Biochemist: The target is a DUF2203 family protein from a Planctomycetota bacterium: MDDLNTTSEVLDVATARQRLTEVRPVVETIMHLAREARATDAQRAEAVRLGDRALENQLNSGLADKRTELQERIRELNRLGAILKDPMNGLIDFYTWAGGDMAFLCWRHGEDTIEYWHGLEDGYPGRRPVAELGEPS

The starting nanobody, numbered sequentially, is: QVQLAETGGGLVQPGGARTLSCAASESDDIVLIRGWYRQAPGKPRELVAEILANGRTVYGDSLKGRFTISRDNAANTVNLQMNNLAPEDTALYYCNAYVLVLVETQHYWGQGTQVTVSS

Computed backbone of the complex, before any changes:
Amino acid sequence: MDDLNTTSEVLDVATARQRLTEVRPVVETIMHLAREARATDAQRAEAVRLGDRALENQLNSGLADKRTELQERIRELNRLGAILKDPMNGLIDFYTWAGGDMAFLCWRHGEDTIEYWHGLEDGYPGRRPVAELGEPS
Amino acid sequence: QVQLAETGGGLVQPGGARTLSCAASESDDIVLIRGWYRQAPGKPRELVAEILANGRTVYGDSLKGRFTISRDNAANTVNLQMNNLAPEDTALYYCNAYVLVLVETQHYWGQGTQVTVSS
């Protein structure tokens, strides 16, 4: 079977919006882990400054644990079709079509639903309303 | 800090095949090699293929099923098998990775590997 590695998933707005129900709690967990990792890293940096090697080692171990959990949550997002773009702010993309070109549907935690898209290279600052795609709002 | 290395480019005859390989340098950061892009002279860069951690793939719409992306977990590489190459496939091929440095995300690009299909 020559096509074992040739699956693709490109979502329309409606499907991405349905998927968001499952994606949102995973994003929230990622955001929590990211904030905890940042706080732990700040404590580790202070331990280094003070020469407290035992505390530094403990905090490094805690950071490694958080990275492992983050990787597992990112795998979970990927299984749902979401691509994590910013763990601190909860920014994700889904692949979509925009007028025959491949693009991203973009969602940031705090937004009620998926309302924006952008080109593959445009990123969050280049977001435009999905109404431009002729999609139902 | 993280660097991506593309290999497998070169000169090939029309109808020929090539396998490109992308590897990331050793790092403590979480690195996900996401896939391949290409850029021909005078044209915008375009997506060739992405592969997610779960094995699902996304292909650019002009590739006519000739290209296959895969992840080799033993070699820790992401590979692009290109078949039935035509002069239109001549381009600089780059890989891209998502890198999580602590909790900050960054996109990393390789320097690219040239594929040239003789006319």

Structural biologist: All structures and binding effects here are predictions from computer-generated interfaces, not measurements.

Biochemist: Any binding benefit from A53P/V58F?

Structural biologist: None; it's a predicted liability. In CDR2, A53 grazes target N78, while V58 nestles against target V10, Y95 and M102. The variant has no reliable pose. Proline may strain the loop, or phenylalanine may crowd that hydrophobic patch.

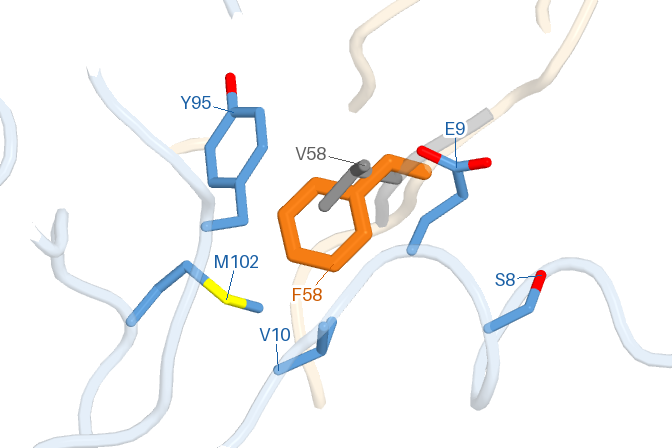
V58F near target V10, Y95 and M102, with the old side chain gray, the new one orange and target residues blue. These views use one predicted model apiece and draw its polar contacts as dashes; the text follows the consensus of the predictions, so the two can differ.

Biochemist: Is I30T/L102N predicted to bind more strongly?

Structural biologist: No, more weakly. CDR1's I30 lies against target R67 and Q71, and CDR3's L102 against target A37 and D41. No convincing placement emerges, perhaps because both polar replacements offer those helices less nonpolar surface.

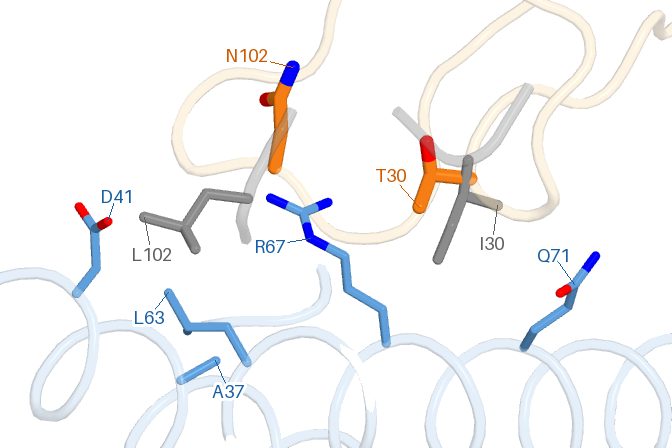
I30T/L102N laid onto the earlier pose, near target A37, D41, R67 and Q71.

Biochemist: Does V58I/V103I hold on as well as before?

Structural biologist: No, less well in the model, and its pose is uncertain. Both valines already have close neighbours, with CDR3's V103 against target A34, R38 and M88. One site or both may lack room for an extra carbon.

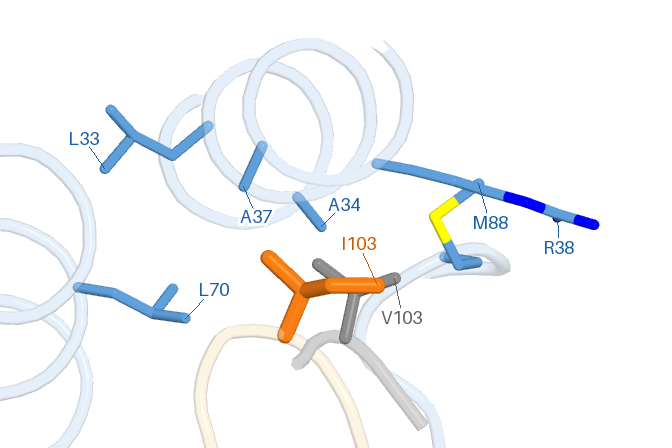
V103I near target A34, R38 and M88.

Biochemist: Y59W/E104K: stronger or weaker?

Structural biologist: Predicted weaker, with no dependable pose. CDR2's Y59 only brushes target M102, and CDR3's E104 has no lasting partner, so the contacts don't explain this.

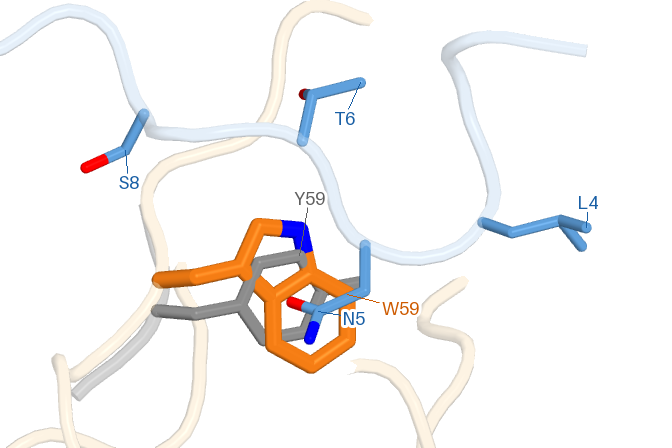
Y59W near target L4, N5, T6 and S8.

Biochemist: What does L100F/H107T do to affinity?

Structural biologist: It raises predicted affinity, making this the incumbent. In CDR3, L100 rests on target P87, whereas F100 reaches target I74 and L84. T107 gives up a faint touch on target K85, and binder T105 loses its hydrogen bond to that lysine's backbone. The ring's hydrophobic contacts plausibly outweigh that, though neither mutation appears alone.

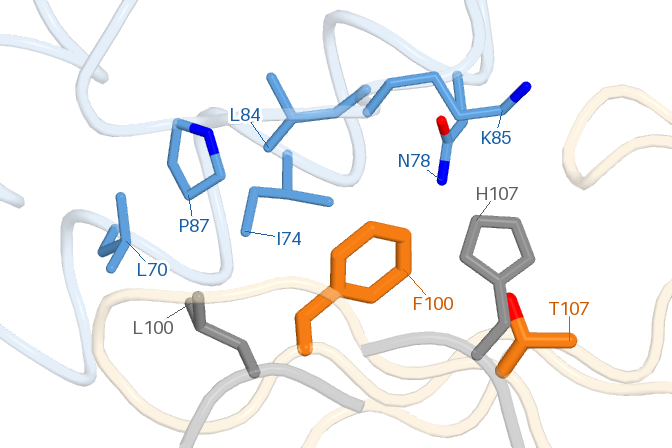
L100F/H107T near target I74, L84, K85 and P87.

Biochemist: Any benefit from L32F/T105V?

Structural biologist: No predicted benefit, no harm. CDR1 position 32 skims target N78 either way. V105 settles on target P87, which threonine only grazes, but that isn't enough to displace the incumbent.

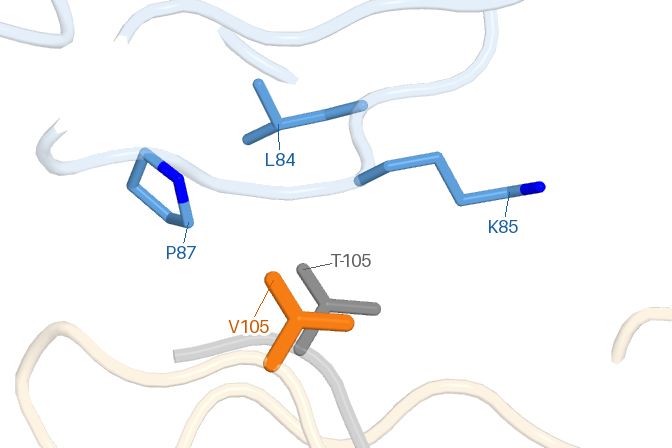
T105V near target L84, K85 and P87.

Biochemist: Is Y59N/T105Y expected to bind more strongly?

Structural biologist: No, it appears weaker. Y105 leans on target K85, but N59 loses the tyrosine's contact with target T7, and binder L102 leaves target A37. Those losses may outweigh the additions.

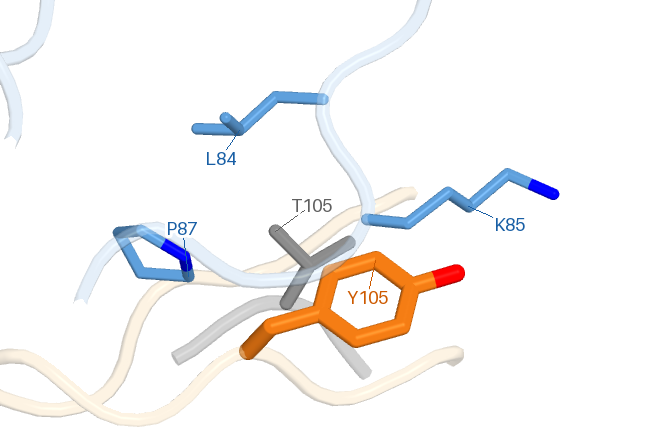
T105Y near target L84, K85 and P87.

Biochemist: Does L32Y/T57R keep its hold?

Structural biologist: No, its predicted hold is far poorer, with no trustworthy pose. L32 only brushes target N78, and CDR2's T57 target T7 and E9. Such light contacts don't explain the drop, though a nearby glutamate evidently doesn't guarantee that arginine helps.

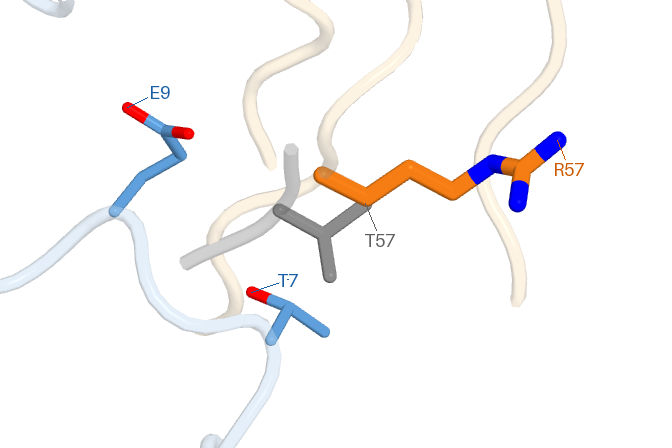
T57R near target T7 and E9.

Biochemist: Stronger or weaker with R34L/L52Y?

Structural biologist: Weaker, by prediction. In CDR1, L34 loses arginine's faint contacts with target Y95 and F104. In CDR2, Y52 presses against target N78, I83 and Y95, going beyond leucine's light touch. But the pose shifts, and binder E50 and Y98 lose packing, so the ring may gain contacts at its neighbours' expense.

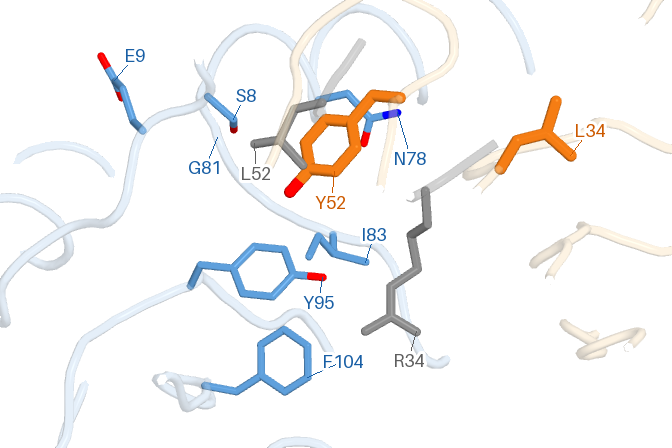
R34L/L52Y near target N78, I83, Y95 and F104.

Biochemist: How does L52K/R56N affect affinity?

Structural biologist: It sharply reduces predicted affinity, leaving no credible pose. CDR2's R56 forms a salt bridge with target E9, which asparagine cannot, and lysine brings charge to a position beside target Y95. Either could matter; this step can't separate them.

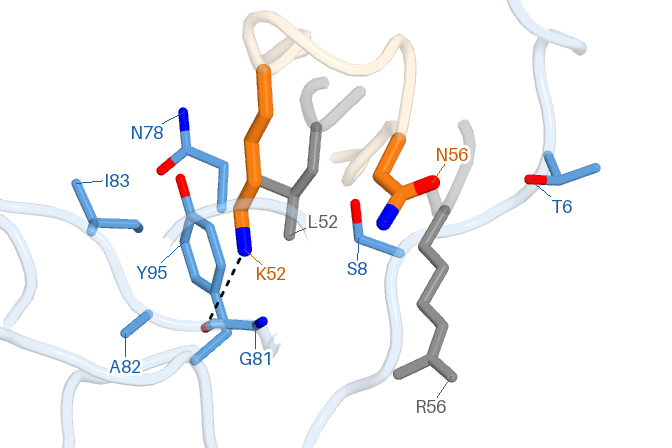
L52K/R56N near target S8, N78, I83 and Y95.

Biochemist: Any benefit from D29Y/T105L?

Structural biologist: None; binding is predicted to suffer, and the placement is unresolved. Tyrosine cannot keep the salt bridge between CDR1's D29 and target R67. Leucine also adds bulk where T105 skims target L84, K85 and P87, so the cause is ambiguous.

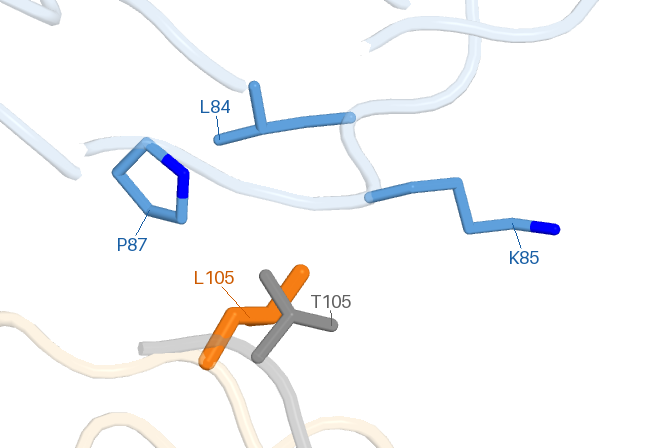
T105L near target L84, K85 and P87.

Biochemist: Is I33V/R56G predicted to bind more strongly?

Structural biologist: Yes, far more strongly, and it becomes the incumbent. CDR1's V33 just reaches target I83, while G56 has no steady partner. The E9 salt bridge disappears, but so does arginine's closeness to the target's positive R19. The pose shifts, bringing binder I30 against target R67 and L70, and binder L32 against target I74. Glycine may let the nanobody seat better, though V33 could contribute. Either way, that salt bridge is dispensable here.

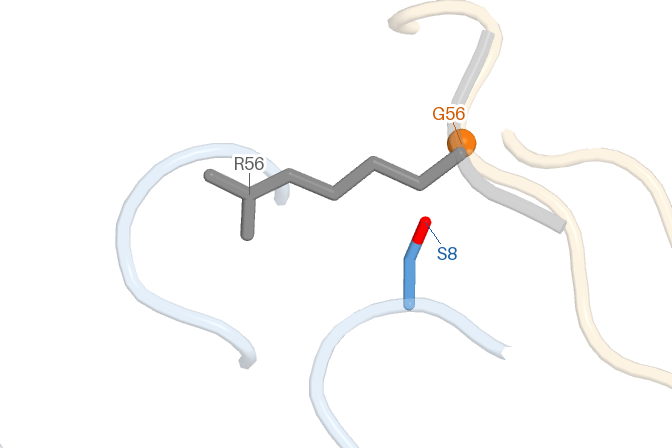
R56G near target S8, with the old binder laid onto the new pose.

Biochemist: Does D28N/Y98F hold on as well?

Structural biologist: Yes, about as well in the model, so the incumbent stays. CDR1 position 28 bonds to target R67 through its own backbone, which survives the swap. CDR3's F98 loses tyrosine's hydrogen bond to the target K85 backbone but still lies against that residue, suggesting the hydroxyl is optional.

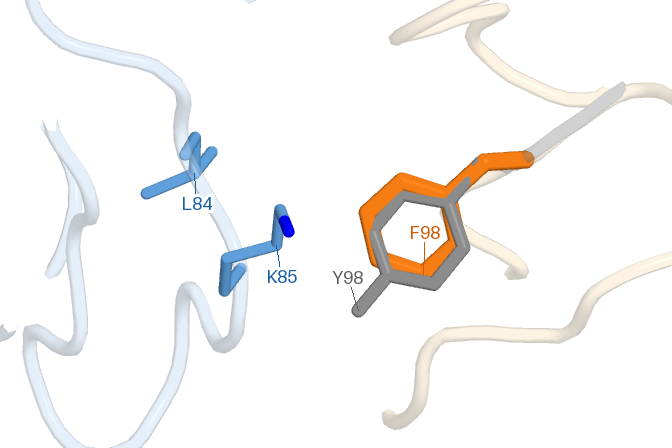
Y98F near target L84 and K85.

Biochemist: Y98R/F100D: stronger or weaker?

Structural biologist: Computed to be weaker. R98 puts positive charge beside target K85. D100 only grazes target L70 and P87, where phenylalanine sits firmly on the proline. Repulsion and lost hydrophobic contact are both plausible causes.

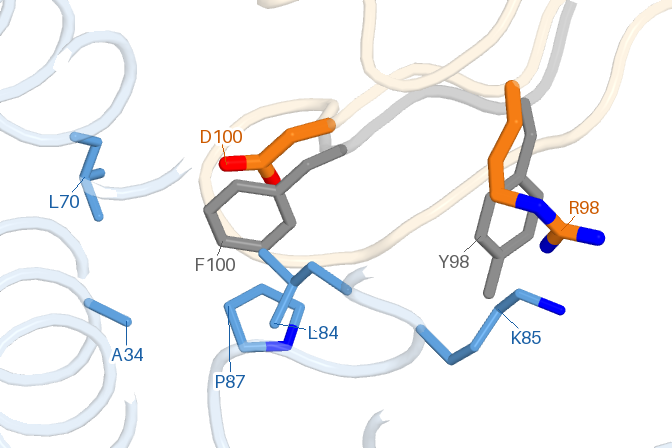
Y98R/F100D near target L70, L84, K85 and P87.

Biochemist: What does N54T/T57Y do to affinity?

Structural biologist: It lowers predicted affinity. Y57 gains backbone hydrogen bonds with target S8 and E9. However, CDR2's N54 lies against target R75 and N78, and T54 moves toward target R79. The backbones of binder positions 53 and 54 both stop bonding to N78, which may cost more than tyrosine adds.

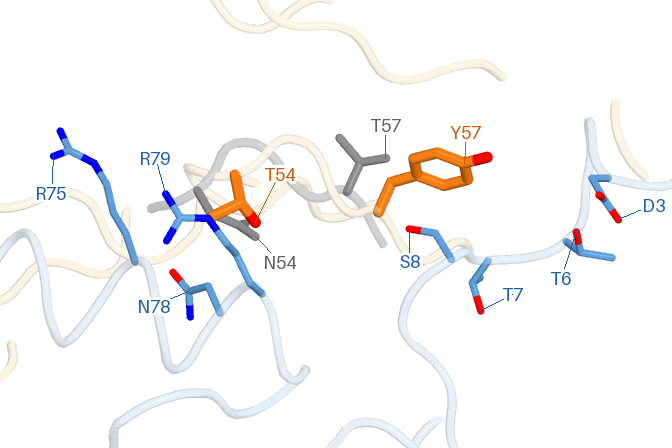
N54T/T57Y near target T7, S8, R75, N78 and R79.

Biochemist: Any benefit from A53F/Y98L?

Structural biologist: Yes, a predicted benefit, and this is the new incumbent. F53 keeps alanine's backbone bond to target N78 and spreads its ring over target Q71, I74 and R75. L98 loses tyrosine's hydrogen bond but stays against target K85. Covering the helix is the likelier source of the gain, though it isn't isolated.

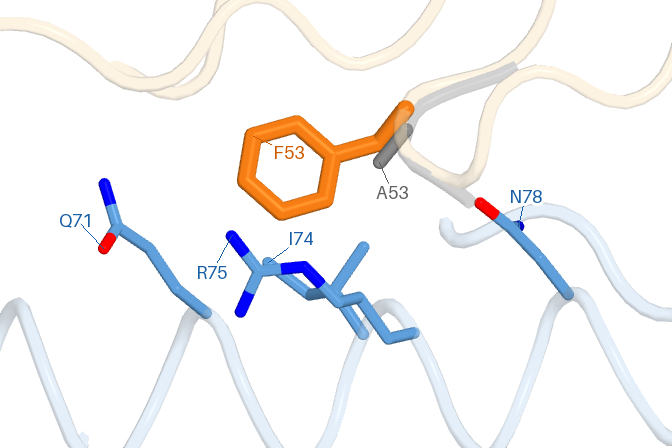
A53F near target Q71, I74, R75 and N78.

Biochemist: Is L98F/T105S expected to bind more strongly?

Structural biologist: No, it appears comparable, so neither mutation is kept. F98 meets target K85 as leucine does. In the incumbent, T105 again bonds to the K85 backbone, whereas serine only brushes that residue. Other contacts rearrange, perhaps compensating.

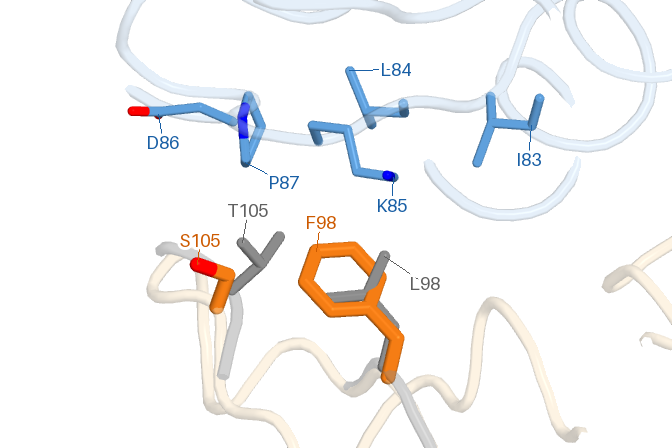
L98F/T105S near target L84, K85 and P87.

Biochemist: Does E50Y/Y59R hold on as well as before?

Structural biologist: No, far less well in the prediction. CDR2's Y50 trades glutamate's hydrogen bond to target Y95 for contact with target F104. R59 bonds to target T7 and, through its own backbone, Y95. But binder L47 and V58 leave target M102, and binder L52 leaves Y95. Disrupting that hydrophobic cluster probably outweighs the new bonds.

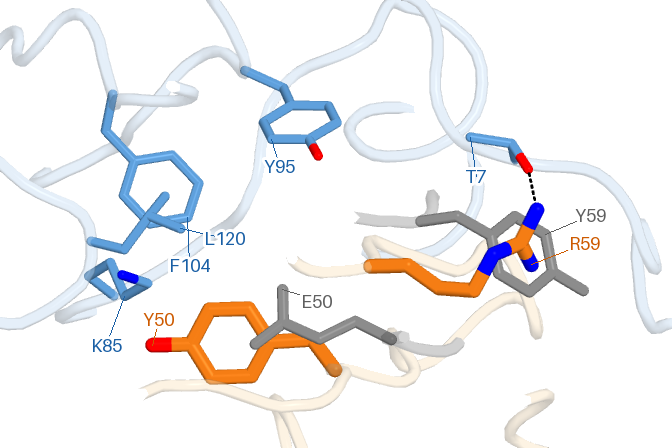
E50Y/Y59R near target T7, Y95 and F104.

Biochemist: Which design is best overall?

Structural biologist: The one combining L100F/H107T, I33V/R56G and A53F/Y98L. It has a confidently modelled interface and is predicted to bind far better than the start: QVQLAETGGGLVQPGGARTLSCAASESDDIVLVRGWYRQAPGKPRELVAEILFNGGTVYGDSLKGRFTISRDNAANTVNLQMNNLAPEDTALYYCNALVFVLVETQTYWGQGTQVTVSS

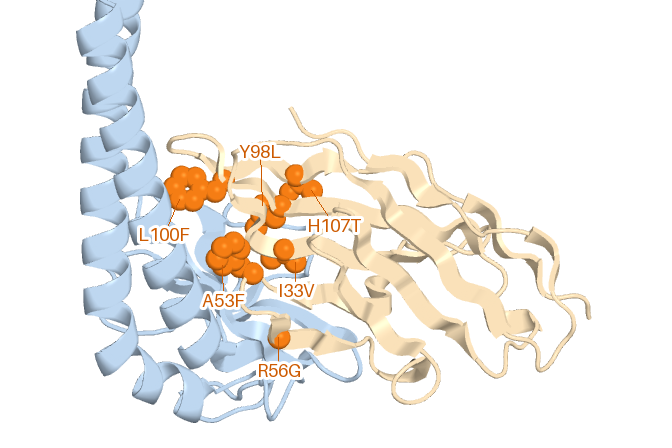
The final complex, with the target pale blue, the binder pale orange and side chains differing from the start as orange spheres.

Biochemist: What does this target want from a binder?

Structural biologist: The predictions favor hydrophobic coverage around target I74, supplied by binder I30, L32, F53 and F100, with F100 also reaching target L70, L84 and P87. Binder L47, L52 and V58 cover the patch around target Y95 and M102, while binder L102 and V103 meet the helix carrying target R38 and D41.

They also favor keeping the polar anchors: binder E50 to target Y95, binder R45 to target E121, the backbones of binder 53 and 54 to target N78, and binder T57 to target T6 and S8. Glycine suits binder position 56. Beside target K85, the binder does best with leucine or an aromatic at 98 and something small at 105.

Since the mutations come in pairs, individual blame is tentative. Still, the predictions argue against charge at binder 52, 98 or 100, polar replacements at 30 and 102, and extra bulk at 50, 57, 58, 103 or 105.